# Recognition of an ArsC family protein by a nanobody

The target is an ArsC family protein from the Terrabacteria group, and the binder is a nanobody of 112 residues.

Target sequence: MRILIGLKRCSTCKNVEKILKDKNLVYEYREIDKHRPTKDELSAWAKNYGVPLSKLFNTSGVIYREQHLAERRKSMSEDEQIELLAGNGMLVKRPILLSDEPGEPSILVGRDISKKIDAANAVSTAKN

Starting nanobody: EVQLVESGGGLVQAGGSLRLSCVASGITGPIYVAAWYRQPPGNERDWVATISLSGTKYADSVKGRFTVSRDNAKNTLYLQMNSLEPEDTATYYCWDLTRNIWGQGTLVTVSS

Co-folded model of the target and the binder:
Amino acid sequence: MRILIGLKRCSTCKNVEKILKDKNLVYEYREIDKHRPTKDELSAWAKNYGVPLSKLFNTSGVIYREQHLAERRKSMSEDEQIELLAGNGMLVKRPILLSDEPGEPSILVGRDISKKIDAANAVSTAKN
Amino acid sequence: EVQLVESGGGLVQAGGSLRLSCVASGITGPIYVAAWYRQPPGNERDWVATISLSGTKYADSVKGRFTVSRDNAKNTLYLQMNSLEPEDTATYYCWDLTRNIWGQGTLVTVSS
């Protein structure tokens, strides 16, 4: 099972969808603005999946820059940062790909998705 | 403090039925993607069924006999197991994919 969390209008998200479809990789789409990442999901991504909190923030977004989060995060606890992310789904980095498929990374974020999926599936398809 | 707790396991005769439950606690939204797995004695953990936003999927060995469902108001997953066979004997686990959390398991023993 693969779950792609993103925005339909986001160019990075569209690019990842195209790669998955071109490779005939089955996935479910979760729209990040309709089904917002929950506090406990974000905590699990940081703690159980081991994603650095800095990678979970949409650092190129207007909200991140206007609220000066690059500076403010230095004095915030992990729980405080997770609360910020849970309070505004547009602050969360997108896309996010979750997978339980053998030989695939369990979680990938942002541009790492296209890079790592190409590498993993190149090995898988070469096996034929 | 997110936890999954399975229940409803036990001893049943072949041809019988059981309903397993998996209760999620400490979550702040629905379970988006969950699966049932089983581990037969002395064997590896095998996929049984998955429930997601798009529907349900089943392993070929259980298709037509098992049904996965959910009650989002109770944060509970169900596995209805009908026409049980001795080969269905295993510890059954629920798993939440987006939270990467496993339950502790519930033992199902099917006697001939």

The site on the target combines helical residues (D40, E41, W45, N48, Y49), strand residues (I3, E28, R30, L98) and loop residues (M1, H35, D100), mixing acidic groups with nonpolar surface.

All structures and binding outcomes here are computed rather than measured. Numbering runs sequentially along each chain, not by an antibody scheme, and residues belong to the binder unless assigned to the target. Each mutant is built on and compared with the incumbent, the best design so far.

## I101→L

I101, in CDR3, only grazes target N48. In silico, the mutant's affinity is on par with that of the starting design, which stays the incumbent. Leucine finds no stable partner, suggesting a peripheral position.

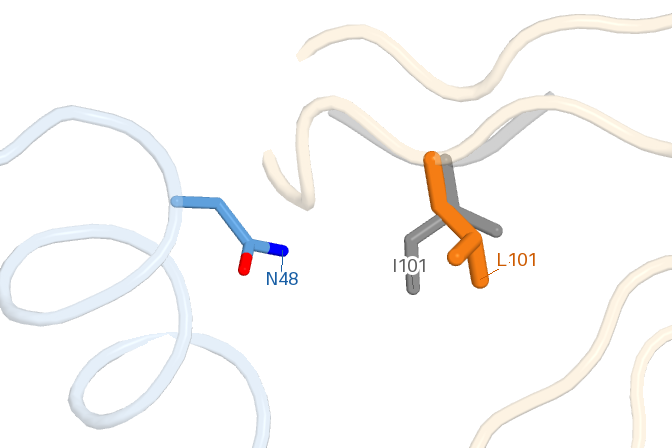
I101→L beside target N48, with the old side chain gray, the new one orange and the target blue. Dashes in these pictures mark polar contacts in a single prediction; the description keeps to bonds found in a majority of the models.

## Y32→S

Y32, in CDR1, lies against target R30, H35 and E41. Serine is predicted to weaken the interaction and is not kept. It merely brushes target I3 and R30, and is probably too short to cover the surface that the ring does.

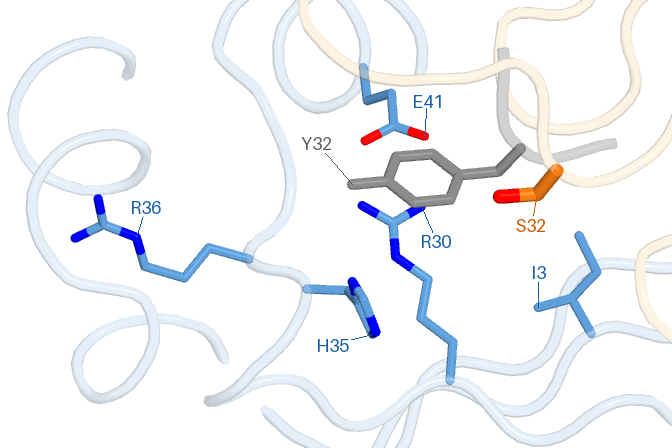
Y32→S with target I3, R30, H35 and E41.

## V33→L + L53→M

V33, in CDR1, rests on target I3, while L53, in CDR2, makes a backbone hydrogen bond with target E28. Adding both replacements is expected to make binding tighter, and this mutant becomes the incumbent.

L33 reaches target M1 as well as I3, and M53 preserves the backbone bond. Fuller hydrophobic packing is a plausible cause, but neither replacement is tested alone.

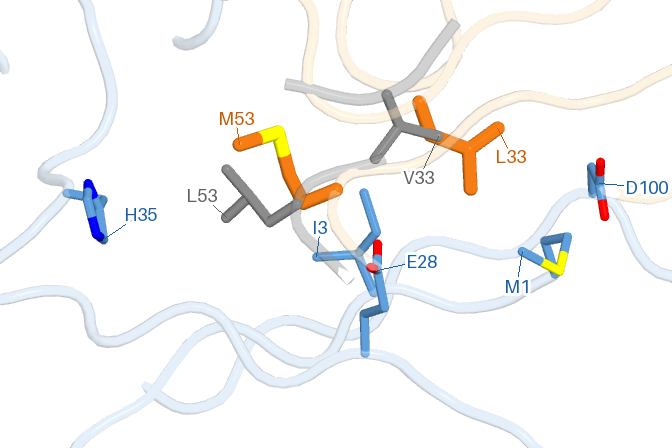
V33→L + L53→M with target M1, I3 and E28.

## Y32→T

Threonine replaces the ring that contacts target R30, H35 and E41. Predicted affinity worsens sharply, so tyrosine stays. T32 only skims target I3, R30 and E41. As with serine, a hydroxyl on a small side chain seems no substitute for the aromatic ring.

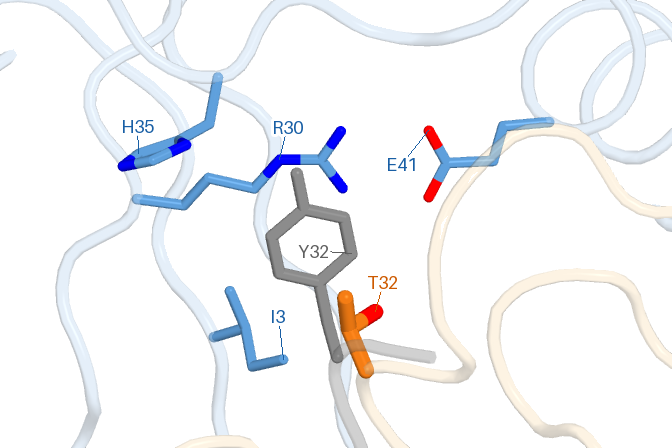
Y32→T with target I3, R30, H35 and E41.

## S54→G

S54, in CDR2, sits against target E28 and forms both side-chain and backbone hydrogen bonds with it. With glycine, the modelled binder holds the target about as firmly, and the incumbent stands. The backbone bond survives, which suggests that the hydroxyl adds little.

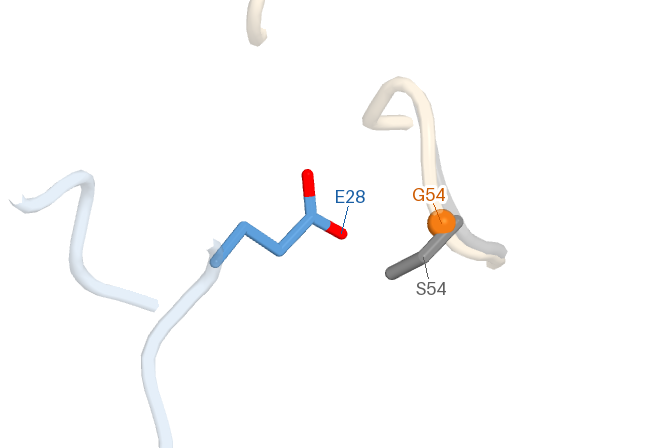
S54→G beside target E28.

## S52→T + T98→L

S52, in CDR2, hydrogen-bonds to target E28. T98, in CDR3, contacts target E41 and L98, with a hydrogen bond to that glutamate and a backbone bond to target W45. The pair of replacements greatly weakens computed binding and is discarded.

The nanobody docks differently, with T52 against target Y49 and its own L98 among target M1, I3, L98 and D100. Lost polar contacts may explain the shift, though the two effects cannot be separated.

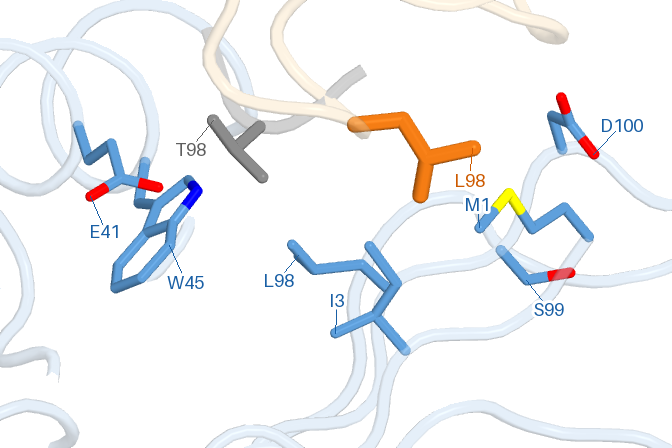
T98→L with target M1, I3, E41, W45, L98 and D100.

## R99→P

R99, in CDR3, forms a salt bridge with target D40, leans on target E41 and makes a backbone hydrogen bond with target N48. In silico, affinity declines steeply, and the incumbent stays. No reliable pose emerges, so new contacts cannot be read. Proline removes the charge and constrains the backbone, and either could matter.

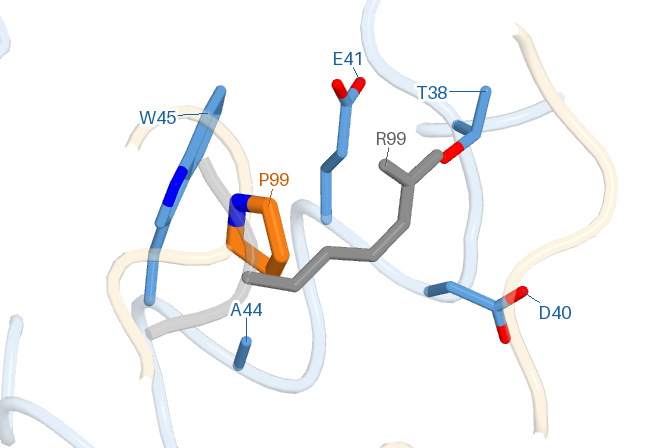
R99→P with target D40, E41, A44 and W45.

## R99→A

Alanine trims away the side chain that meets target D40 and E41. It is predicted to weaken the interaction severely and is dropped. Again the pose is uncertain. Since alanine lacks proline's backbone constraint, loss of the arginine itself is the simpler explanation for both results.

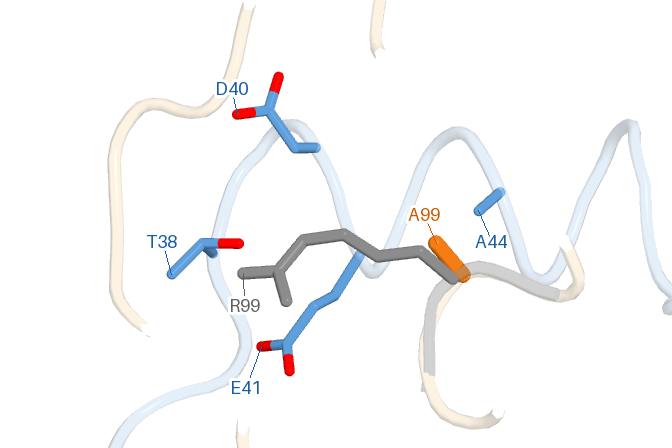
R99→A with target T38, D40, E41 and A44.

## I27→M

I27, in CDR1, makes only glancing contact with target D40. Methionine is expected to make binding about the same, so it is not adopted. Its own contact is equally faint. Others appear elsewhere, including a salt bridge from K57 to target E101, without evident benefit.

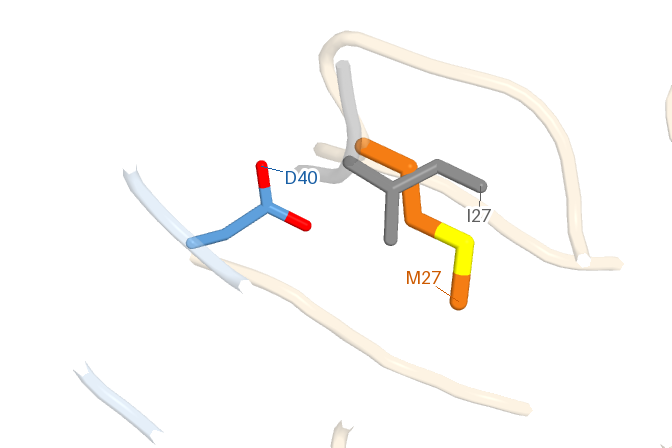
I27→M beside target D40.

## T28→L

T28, in CDR1, rests on target T38, hydrogen-bonds to target D40 and has backbone bonds to both. Predicted affinity improves with leucine, giving a new incumbent.

L28 spreads across target T38, K39 and D40 and keeps the backbone bond to the aspartate. Broader packing apparently outweighs the lost hydrogen bonds, which at a protein surface must compete with water.

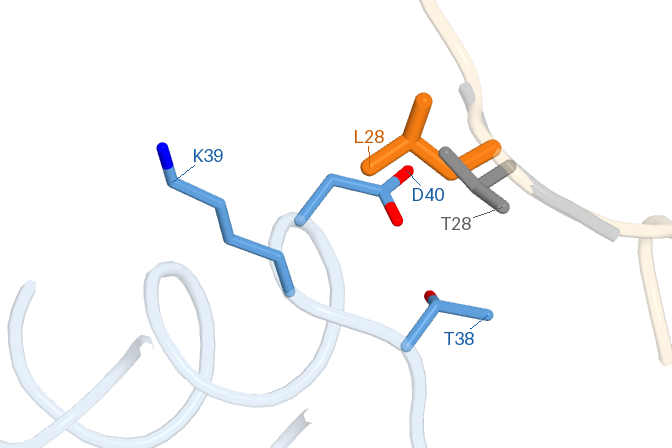
T28→L with target T38, K39 and D40.

## G26→N

G26, in CDR1, scarcely reaches target D40. With asparagine, the modelled binder holds the target about as firmly, and glycine is retained. N26 is no more engaged, consistent with a place on the rim of the interface.

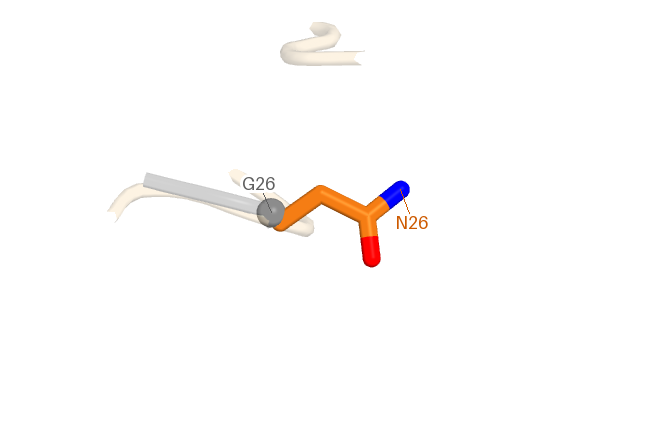
G26→N, with no target residue near enough to draw.

## T50→F

T50, in CDR2, lightly touches target M1 and D100. Phenylalanine weakens computed binding and is set aside. The ring presses against both residues, but M53 and S54 lose their backbone bonds to target E28, and L28 leaves target T38. Its bulk may gain local contact at the expense of the wider fit.

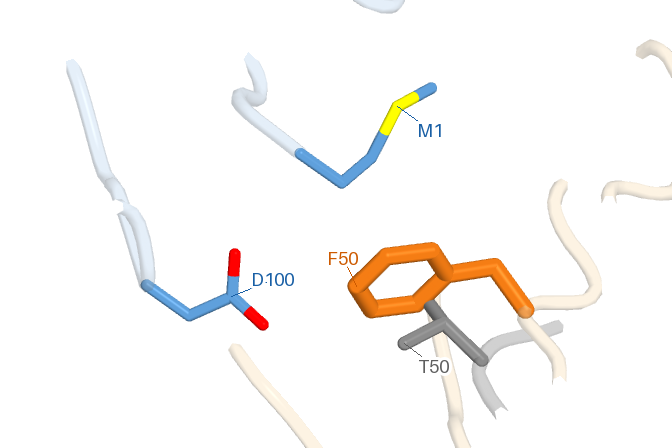
T50→F with target M1 and D100.

## L97→R

L97, in CDR3, nestles against target I3 and L98 and makes a backbone hydrogen bond with target Y49. In silico, the mutant's affinity falls far below the incumbent's, so leucine stays.

Arginine makes only faint contacts and forms no salt bridge with nearby target D100. A charged group probably suits this nonpolar patch poorly, despite the acidic surroundings.

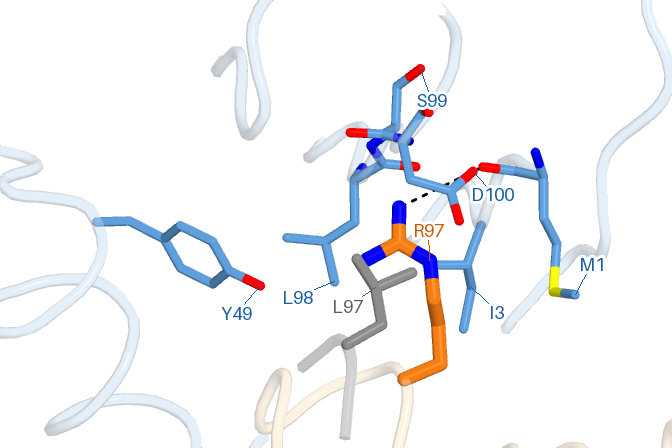
L97→R with target I3, Y49, L98, S99 and D100.

## G29→A

G29, in CDR1, just grazes target T38. Alanine is predicted to weaken the interaction greatly and is rejected. It settles against target T38, but T98 loses its hydrogen bond to target E41 and L28 its contact with target K39. The loop may need glycine's small size or backbone freedom.

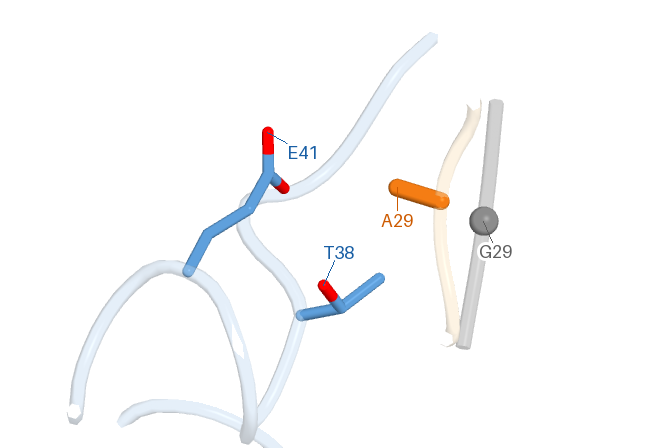
G29→A with target T38 and E41.

## Y32→N

In the incumbent, Y32 lies against target R30 and H35. Asparagine is expected to make binding much weaker and is not kept. The nanobody takes another pose, in which N32 contacts target D100 and hydrogen-bonds to its backbone. Like the serine and threonine results, this suggests that tyrosine's broad ring helps seat CDR1.

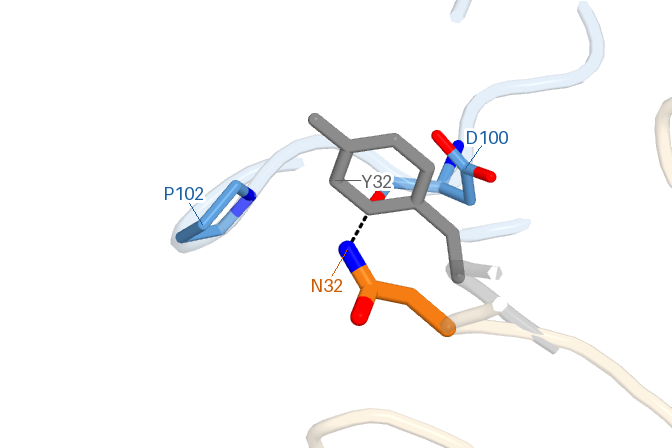
Y32→N with target D100 and P102, the old binder superimposed on the new pose.

## G55→A

G55, in CDR2, has only marginal contact with target E28. Predicted affinity improves, and the mutant becomes the incumbent.

A55 meets target M1. T50 now contacts and hydrogen-bonds to target D100, and K57 gains a salt bridge with target E101, while CDR1 gives up contacts with target I3, H35 and K39. The added methyl group may settle CDR2 more closely onto its side of the site.

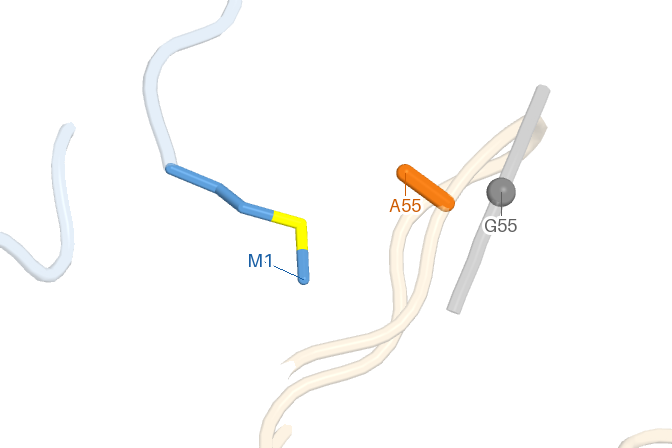
G55→A beside target M1.

## L97→I

L97 now lies against target L98, S99 and D100, with its backbone bond to target Y49. With isoleucine, the modelled binder holds the target about as firmly, and the incumbent is unchanged. I97 retains that bond and the contact with target D100. The position seems to accept another hydrophobic shape much more readily than arginine.

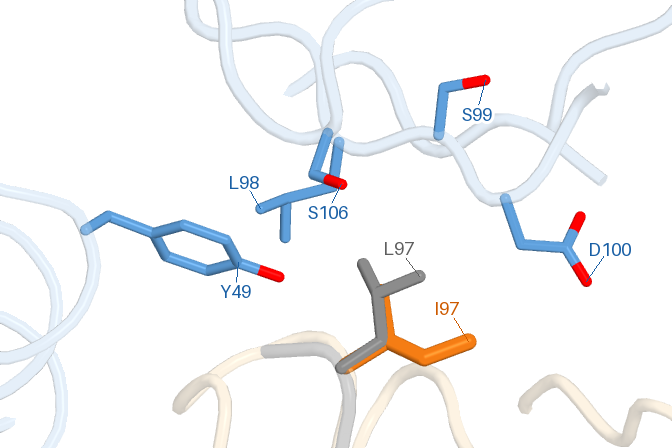
L97→I with target Y49, L98, S99 and D100.

## K57→N

K57, in CDR2, forms salt bridges with target D100 and E101. Asparagine greatly weakens computed binding, so lysine stays. Both bridges vanish, N57 merely brushes target N48, and T50 no longer rests on target D100. A short, neutral amide presumably lacks the reach and charge to hold this acidic loop.

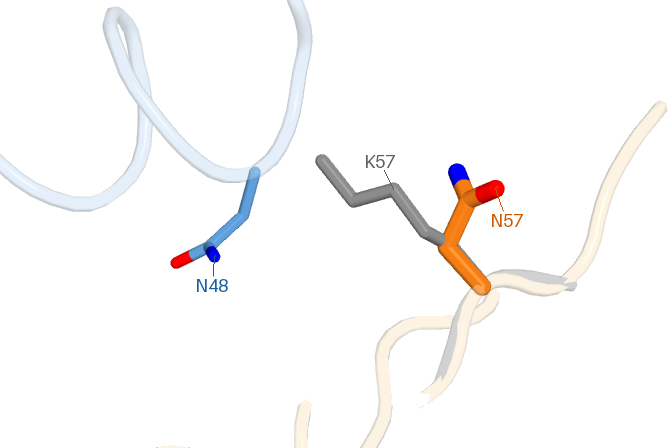
K57→N with target N48, the old binder superimposed on the new pose.

## R99→I

R99 pairs with target D40, contacts target A44 and keeps its backbone bond to target N48. In silico, affinity declines sharply, and the incumbent stands.

Isoleucine contacts target E41 and A44 and preserves the backbone bond, but the salt bridge is gone, as is the backbone bond from L28 to target D40. Nonpolar bulk apparently cannot replace the charge, which proline and alanine also lack.

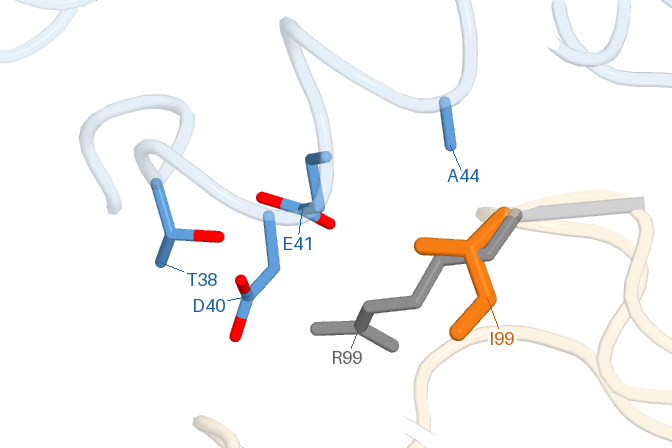
R99→I with target T38, D40, E41 and A44.

## The resulting design

The best design carries V33→L + L53→M, T28→L and G55→A. It is predicted to bind far better than the starting nanobody, and its interface is modelled with confidence.

Final nanobody: EVQLVESGGGLVQAGGSLRLSCVASGILGPIYLAAWYRQPPGNERDWVATISMSATKYADSVKGRFTVSRDNAKNTLYLQMNSLEPEDTATYYCWDLTRNIWGQGTLVTVSS

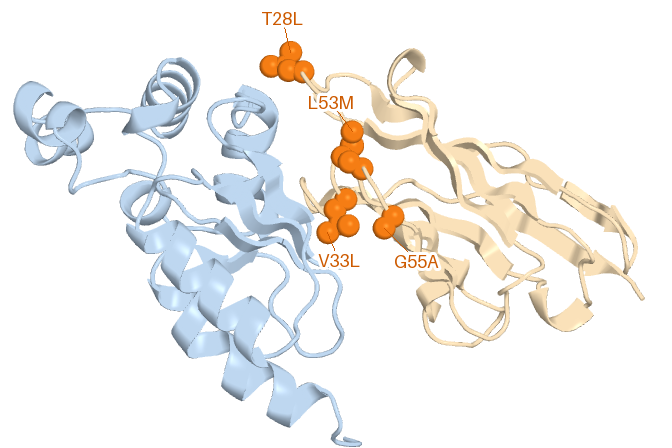
The final complex, with the target pale blue, the binder pale orange and the side chains that differ from the start as orange spheres.

## What this target wants from a binder

The predictions favor long, positively charged side chains at two acidic spots: R99 at target D40, and K57 at target D100 and E101. They also favor the tyrosine ring at position 32 against target R30, and aliphatic packing by L28 on target T38 and D40, by A55 on target M1, and by leucine or isoleucine at position 97. L33, which covers target M1, L98 and S99, is supported only together with M53.

Small polar residues complete the modelled interface. T50 bonds to target D100, S52 and S54 bond to target E28, and T98 lies against target E41 and L98. Positions 26, 27, 54 and 101 tolerate the replacements tried, without predicted gain.

The predictions argue against neutral residues at 57 or 99, small polar residues at 32, arginine at 97, a bulky ring at 50, even a methyl group at 29, and the combination S52→T + T98→L.